Scientist: The target is a DUF306 domain-containing protein from Sorangium cellulosum, possibly just one domain of it.

Its sequence is: MLALLLAIPCYGVPVTASEHDRLASNRLAGTQWVLVSFVEGTTESALPQGTNSTLKFSAGEPPLASGHAGCNWYHGSYRVERDRLSFGPIATTRMACLSEATAQHEPRYLRALETAGVFEVTPGRLTISYGEGRGVLVFRRA

The starting minibinder is: DEEKEKLLEFLRSGKPLMPLMDEEEFIQYLAEIVEHLGDREKIRKDAEEFKENSDDEDIREMADSLIKVLEKLSQ

Predicted complex (target, then binder):
């Protein structure tokens, strides 16, 4: 009778299988990325010269994404479910873009994030599908 | 004062980003504000007022940092 009570100390392990699965499932947490291109079909579009877009995924709670969209900074919540990525409402700073090319780029980038779906991540590359598979954002690690 | 109100709007919209930015990104944002508004003496005057009088600690901190950015740009 006494030995049975001592044989179950493993029930007290602080990390459960469910908690371990949640931690392992957020492969983006703590990572930082720089946008390289948009790809739609066979067409790859580089960013306008002098334009930069970045994407950071916080490791904290709540899980927040942030970065530079082209001329404004942005943030919003993010959620990862297996190979799918979604963003909550994105808030931006309120500067007018100083170049027309950047003014056209920034809303295209933010709309792509708002319609994000399947993602794929490797140590040096992140891809995010957008527009129900119409296109892909291609990132390099910062 | 339209320019003062615009500066305050930029600081307020940047406030949620403060904990998400590293130091270099934050300095970049402040420099972008200076570039957009253009009138460095007016920005300094308004930032000094926000630093002294704002009830929001984050706005006071951002204003102080903006004054430091302006000093660096004048060199």
């Amino acid at each position: 009778m006494l030995a049975l009570l001592l044989a179950i100390p493993c029930y007290g392990v602080p990390v459960t299988a469910s908690e371990h699965d949640r931690l392992a499932s957020n492969r983006l947490a703590g990572t930082q990325w720089v946008l390289v291109s948009f790809v739609e079909g066979t067409t790859e579009s580089a960013l306008p010269q002098g334009t930069n877009s970045t994407l950071k995924f916080s490791a904290g709670e709540p899980p927040l994404a942030s970065g530079h969209a082209g001329c404004n900074w942005y943030h919003g919540s993010y959620r990862v479910e297996r190979d799918r990525l979604s963003f909550g409402p994105i808030a931006t700073t309120r500067m007018a873009c100083l170049s027309e090319a950047t003014a056209q780029h920034e809303p295209r980038y933010l709309r792509a994030l708002e319609t994000a779906g399947v993602f794929e991540v490797t140590p040096g590359r992140l891809t995010i599908s957008y527009g129900e598979g119409r296109g892909v954002l291609v990132f390099r690690r910062a | 004062d339209e320019e003062k109100e615009k500066l305050l709007e930029f600081l307020r919209s940047g406030k949620p980003l403060m904990p998400l930015m590293d130091e270099e990104e934050f300095i970049q944002y402040l420099a972008e504000i200076v570039e957009h508004l253009g009138d460095r003496e007016k920005i300094r005057k308004d930032a000094e007022e926000f630093k002294e009088n704002s009830d929001d600690e984050d706005i006071r901190e951002m204003a102080d940092s903006l004054i430091k950015v302006l000093e660096k740009l004048s060199q």

What is the site like?

Colleague: Target strands supply K56, L64, S66, H68, W73, Y74 and H75, while loops supply C71, T92 through A96, and L98. The binder meets them mainly with helices 1 and 2. All the structures and binding effects we discuss are computed, not measured.

Scientist: The starting design is our template until something beats it. Its L17, in helix 1, rests on target W73 and H75. Is the predicted effect of L17F on affinity positive, negative, or null?

Colleague: About null, so the template stays. The ring also reaches target Y74 and A91 through T93, but binder S13, P16 and L20 each lose some packing. Gains and losses may cancel.

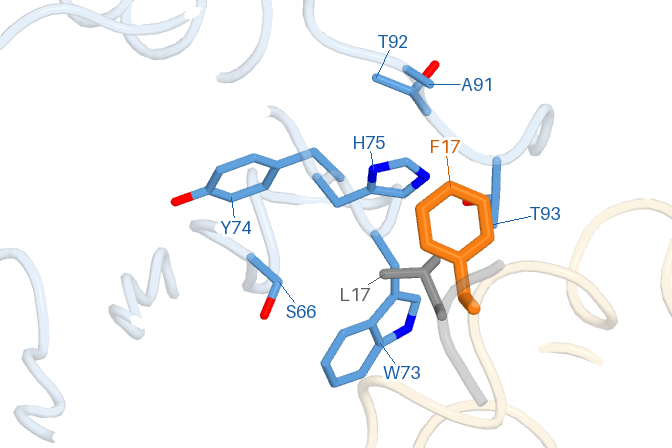
L17F beside target W73, H75 and T93, with the old side chain gray, the new one orange and target residues blue. These views use one predicted model apiece and draw its polar contacts as dashes; a bond that most other predictions lack is treated as absent in the text.

Scientist: Binder E32, in helix 2, hydrogen-bonds to target H68 and W73 and touches M95. Is modelled binding preserved, improved, or reduced following E32L?

Colleague: Greatly reduced, and no reliable pose emerges. Leucine's side chain cannot make those hydrogen bonds, which probably help anchor the helix.

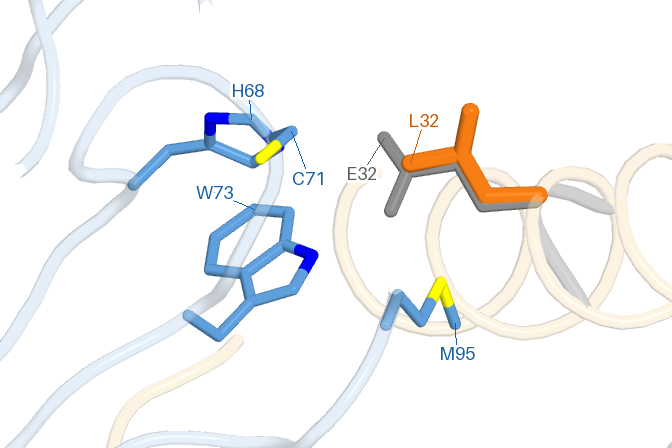
E32L laid onto the template's pose, near target H68, W73 and M95.

Scientist: Binder L20, in helix 1, lies against target L64, S66 and H75, and its backbone bonds to K56. Is the L20V variant a weaker or stronger predicted partner?

Colleague: Much weaker, it appears. Valine keeps all but the H75 contact. Its shorter reach and poorer fit in helices could both matter.

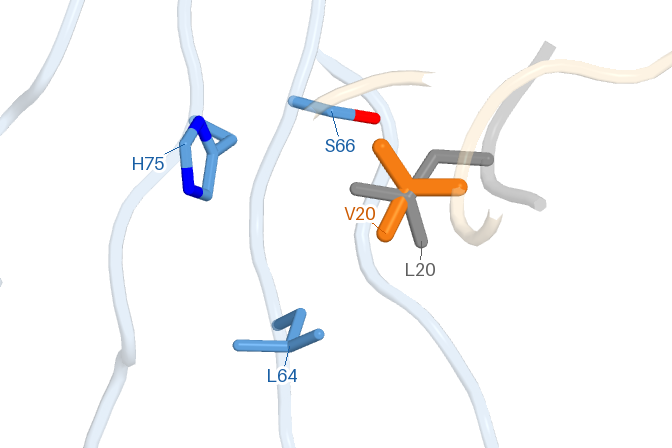
L20V beside target L64, S66 and H75.

Scientist: This step combines P16L, L20Y, M21A and E32A. Binder P16 and L20 touch target H75, loop residue M21 touches target W73, and E32 makes its hydrogen bonds. Is the target expected to be held more firmly than by the template?

Colleague: No, far less firmly, with no dependable pose. Losing the glutamate's bonds is a plausible cause, but the mutations cannot be separated.

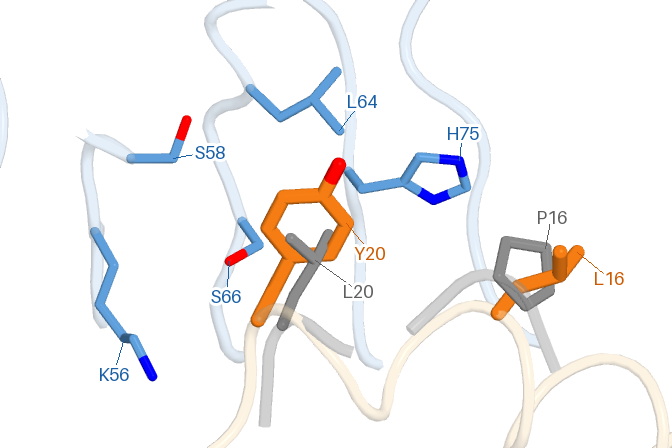
L20Y and P16L laid onto the template's pose, near target K56, L64 and H75.

Scientist: Binder F10 touches target M95, and binder E25 forms a salt bridge with target K56 while sharing W73 with binder L17 and E32. What is the computed effect of F10Y, L17I, E25G and E32D on affinity?

Colleague: Strongly negative. Y10 keeps target M95 and I17 adds target Y74, but glycine loses the salt bridge and the shorter aspartate loses the hydrogen bonds. Binder L20 also releases target K56. Together, these polar losses may explain the drop.

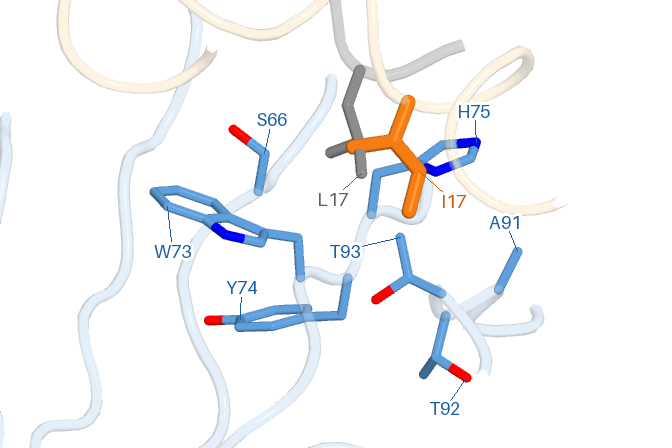
L17I beside target W73, Y74 and H75.

Scientist: Binder Y29 spans target W73, T93 and M95, binder H36 meets target M95 and A96, and P16 and L17 share target H75. Is predicted binding preserved following P16Q, L17F, Y29S and H36M?

Colleague: It is reduced, and the pose shifts. Q16 bonds to target H75, S29 bonds to target W73, F17 spreads further, and M36 moves toward target G70 and C71. The new contacts may not repay the loss of tyrosine's broad packing, though no mutation can be singled out.

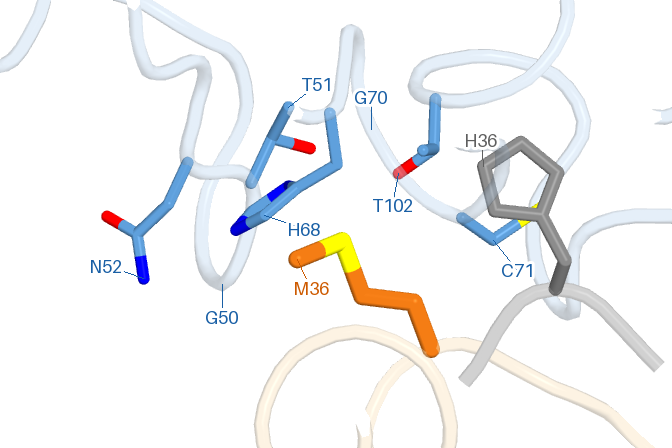
H36M near target T51, N52, G70 and C71, with the old binder laid onto the new pose.

Scientist: Returning to binder E32 and its bonds to target H68 and W73, does E32I make a weaker or stronger modelled partner?

Colleague: Much weaker, it appears, and its placement is uncertain. As with leucine, hydrophobic bulk seems no substitute for the carboxylate.

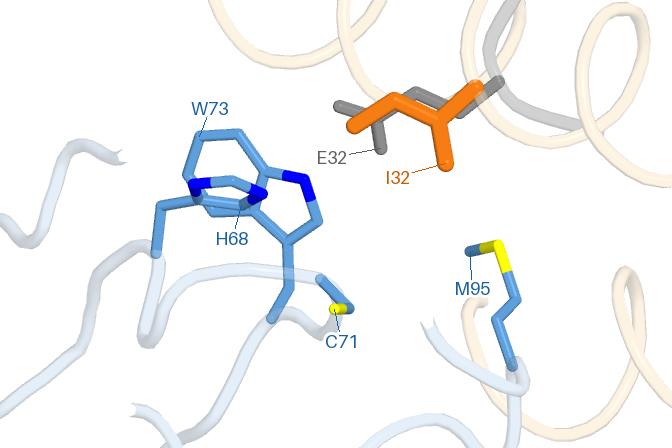
E32I beside target H68, W73 and M95.

Scientist: Binder E9 pairs with target R94, while binder L17, Q28 and E32 touch target W73. I'm curious whether E9D, L17I, Q28R and E32P are predicted to hold the target more firmly.

Colleague: No, far less firmly, without a trustworthy pose. Proline removes the glutamate's bonds and may distort helix 2, although the other mutations could contribute.

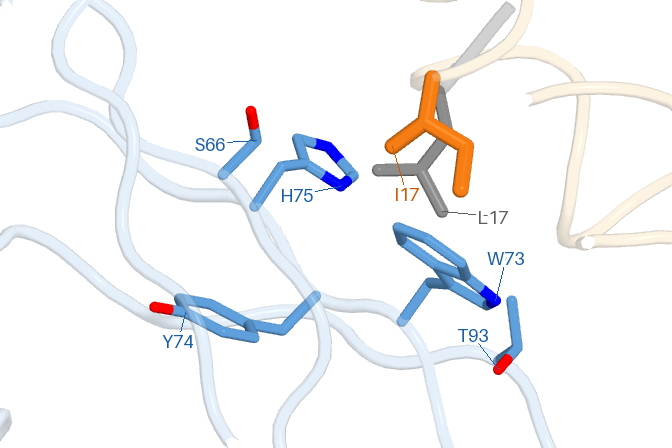
L17I laid onto the template's pose, near target W73, Y74 and H75.

Scientist: Consider F10W, L17K, L20F and E25N. The old residues contact target M95, W73, L64 and K56, respectively. Is the expected effect on affinity positive, negative, or null?

Colleague: Strongly negative, and the new contacts cannot be assigned. Possible causes include crowding by larger rings, a charge in a packed spot and the lost salt bridge.

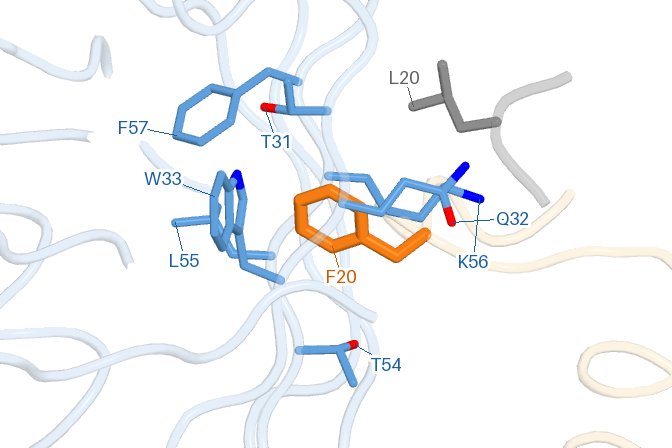
L20F laid onto the template's pose, with target W33, T54, K56 and F57.

Scientist: Binder E35, in helix 2, leans on target L98. Is computed binding preserved, improved, or reduced following E35W?

Colleague: Sharply reduced, with no convincing pose. Tryptophan might seem a good neighbour for leucine, and the contacts do not explain this result.

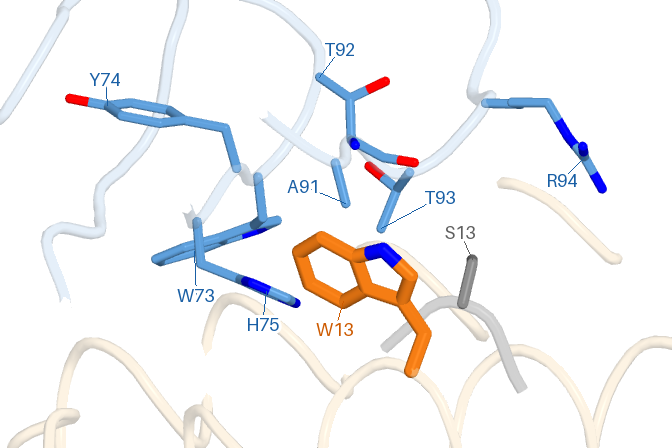
E35W laid onto the template's pose, beside target L98.

Scientist: Binder E9 pairs with target R94, loop residue D22 grazes target K56, and E35 and H36 cover target L98, M95 and A96. Do E9W, D22R, E35M and H36L make a weaker or stronger predicted partner?

Colleague: Much weaker, it appears, and the pose is unresolved. Removing acids near the target's positive R94 and K56 may hurt, but this step isolates nothing.

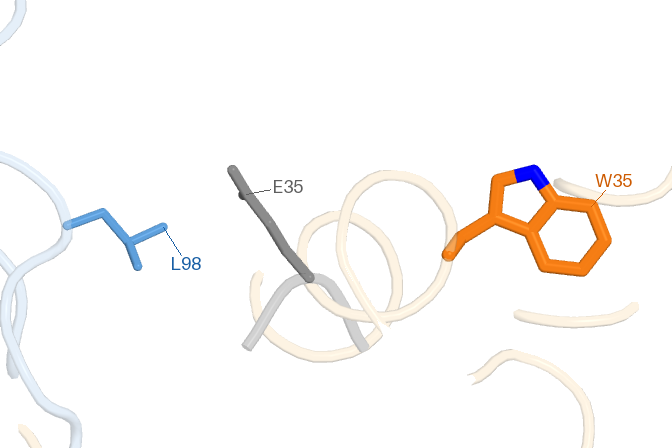

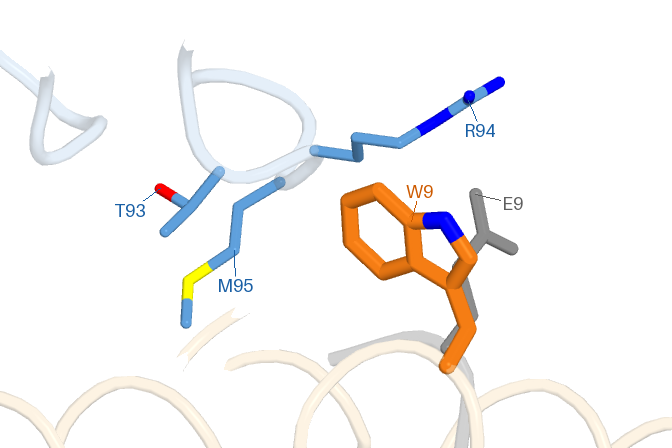

E9W laid onto the template's pose, near target T93, R94 and M95.

Scientist: Binder S13, in helix 1, touches target T93. Does S13E leave the target bound more firmly in the prediction?

Colleague: Yes, more firmly, and this becomes the template. Glutamate keeps T93 and engages target R94 through both a backbone hydrogen bond and a salt bridge. Its reach and negative charge probably suit that loop.

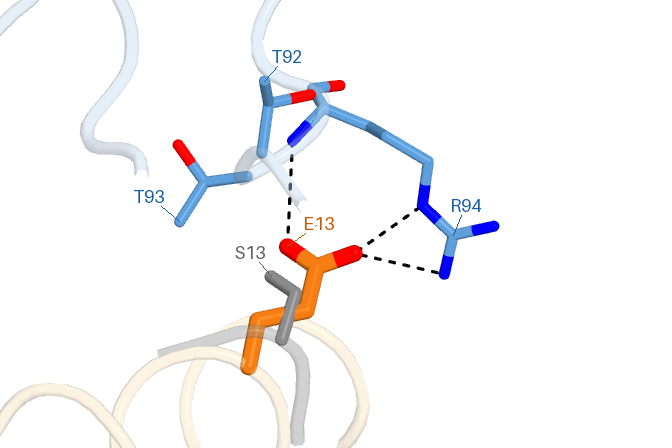
S13E beside target T92, T93 and R94.

Scientist: In this template, binder L17 still rests on target W73 and H75. What is the modelled effect of L17T on affinity?

Colleague: Strongly negative. Threonine keeps H75 but loses W73. Since phenylalanine is tolerated in the starting design, the position seems to need a sizeable nonpolar side chain against those rings.

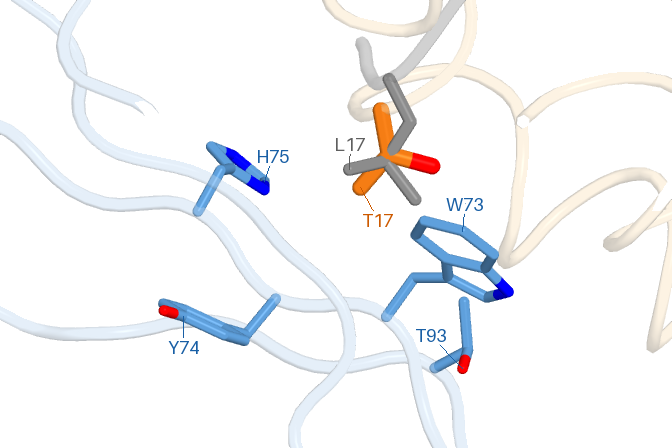
L17T beside target W73, Y74 and H75.

Scientist: Binder F10 touches target M95, E13 holds target R94, L17 meets target W73 and H75, and K72, in helix 4, has no lasting contact. Is predicted binding preserved, improved, or reduced following F10Y, E13S, L17Y and K72E?

Colleague: Greatly reduced. Y10 keeps target M95, E72 stays clear, and Y17 gains bonds to target H75 and the A91 backbone, but S13 only brushes the loop. Undoing the glutamate probably contributes, and the tyrosine hydroxyls may carry their own burial cost.

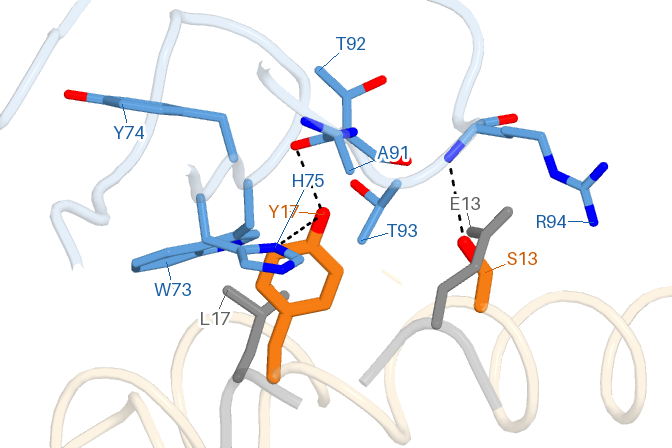
L17Y and E13S beside target H75, A91, T93 and R94.

Scientist: Now take F10L, A31K, E61Y and I67L. Binder F10, in helix 1, touches target M95, while A31 in helix 2 and E61 and I67 in helix 4 make no consistent contact. Is this a weaker or stronger computed partner?

Colleague: Stronger, it appears, so all of these enter the template. L10 still touches target M95, and the others remain off the interface. Binder K6 and H36 gain hydrogen bonds to the target backbone at R94 and A96, respectively, while binder I33 leaves M95. The smaller leucine may let the helices settle against the loop, but no mutation can take the credit alone.

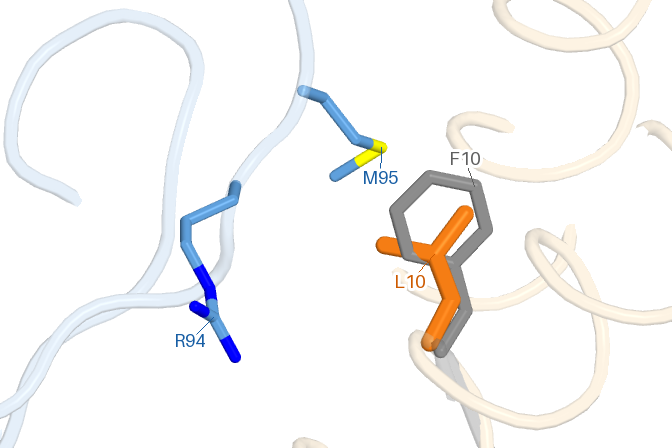
F10L beside target R94 and M95.

Scientist: Binder E13 lies against target T93 and bonds to R94. I'm curious whether E13I is expected to hold the target more firmly than the template does.

Colleague: No, far less firmly. Isoleucine keeps only T93. The new bonds from binder K6 and H36 vanish too, as does L10's contact with target M95, suggesting that the glutamate steadies this whole region.

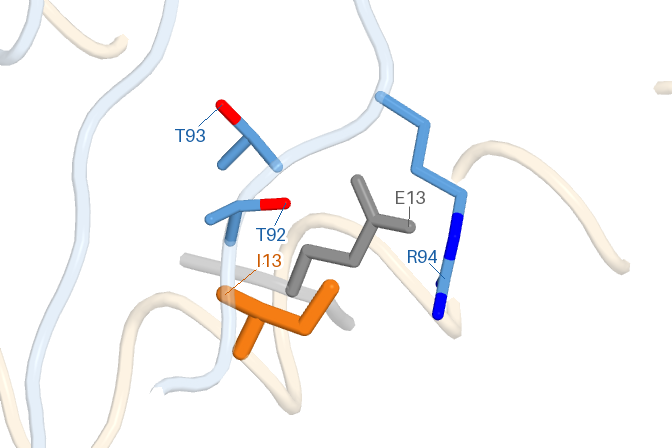
E13I beside target T92, T93 and R94.

Scientist: Which design comes out best overall?

Colleague: The one carrying F10L, S13E, A31K, E61Y and I67L. It is predicted to bind far better than the start, with a confidently modelled interface.

Its sequence is: DEEKEKLLELLREGKPLMPLMDEEEFIQYLKEIVEHLGDREKIRKDAEEFKENSDDEDIRYMADSLLKVLEKLSQ

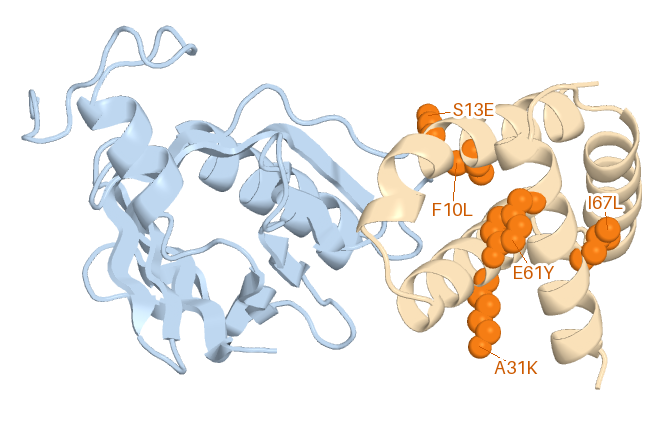
The final complex, with the target pale blue, the binder pale orange and side chains that differ from the start as orange spheres.

Scientist: So what does this target want from a binder?

Colleague: The predictions favor a packed centre held by polar anchors. The clearest anchors are binder E13, facing target R94, and binder E32, facing target H68 and W73. They also favor leucine or phenylalanine at binder position 17, and leucine over valine at 20. Evidence from combined mutations more tentatively supports keeping the broad ring of Y29, leucine at 10, histidine at 36, and the acids E9 and E25 opposite target R94 and K56.

They argue against hydrophobic replacements at binder positions 13 and 32, a small polar residue at 17, and tryptophan at 35. Extra contacts from a bigger side chain seem to offer little when its neighbours lose theirs.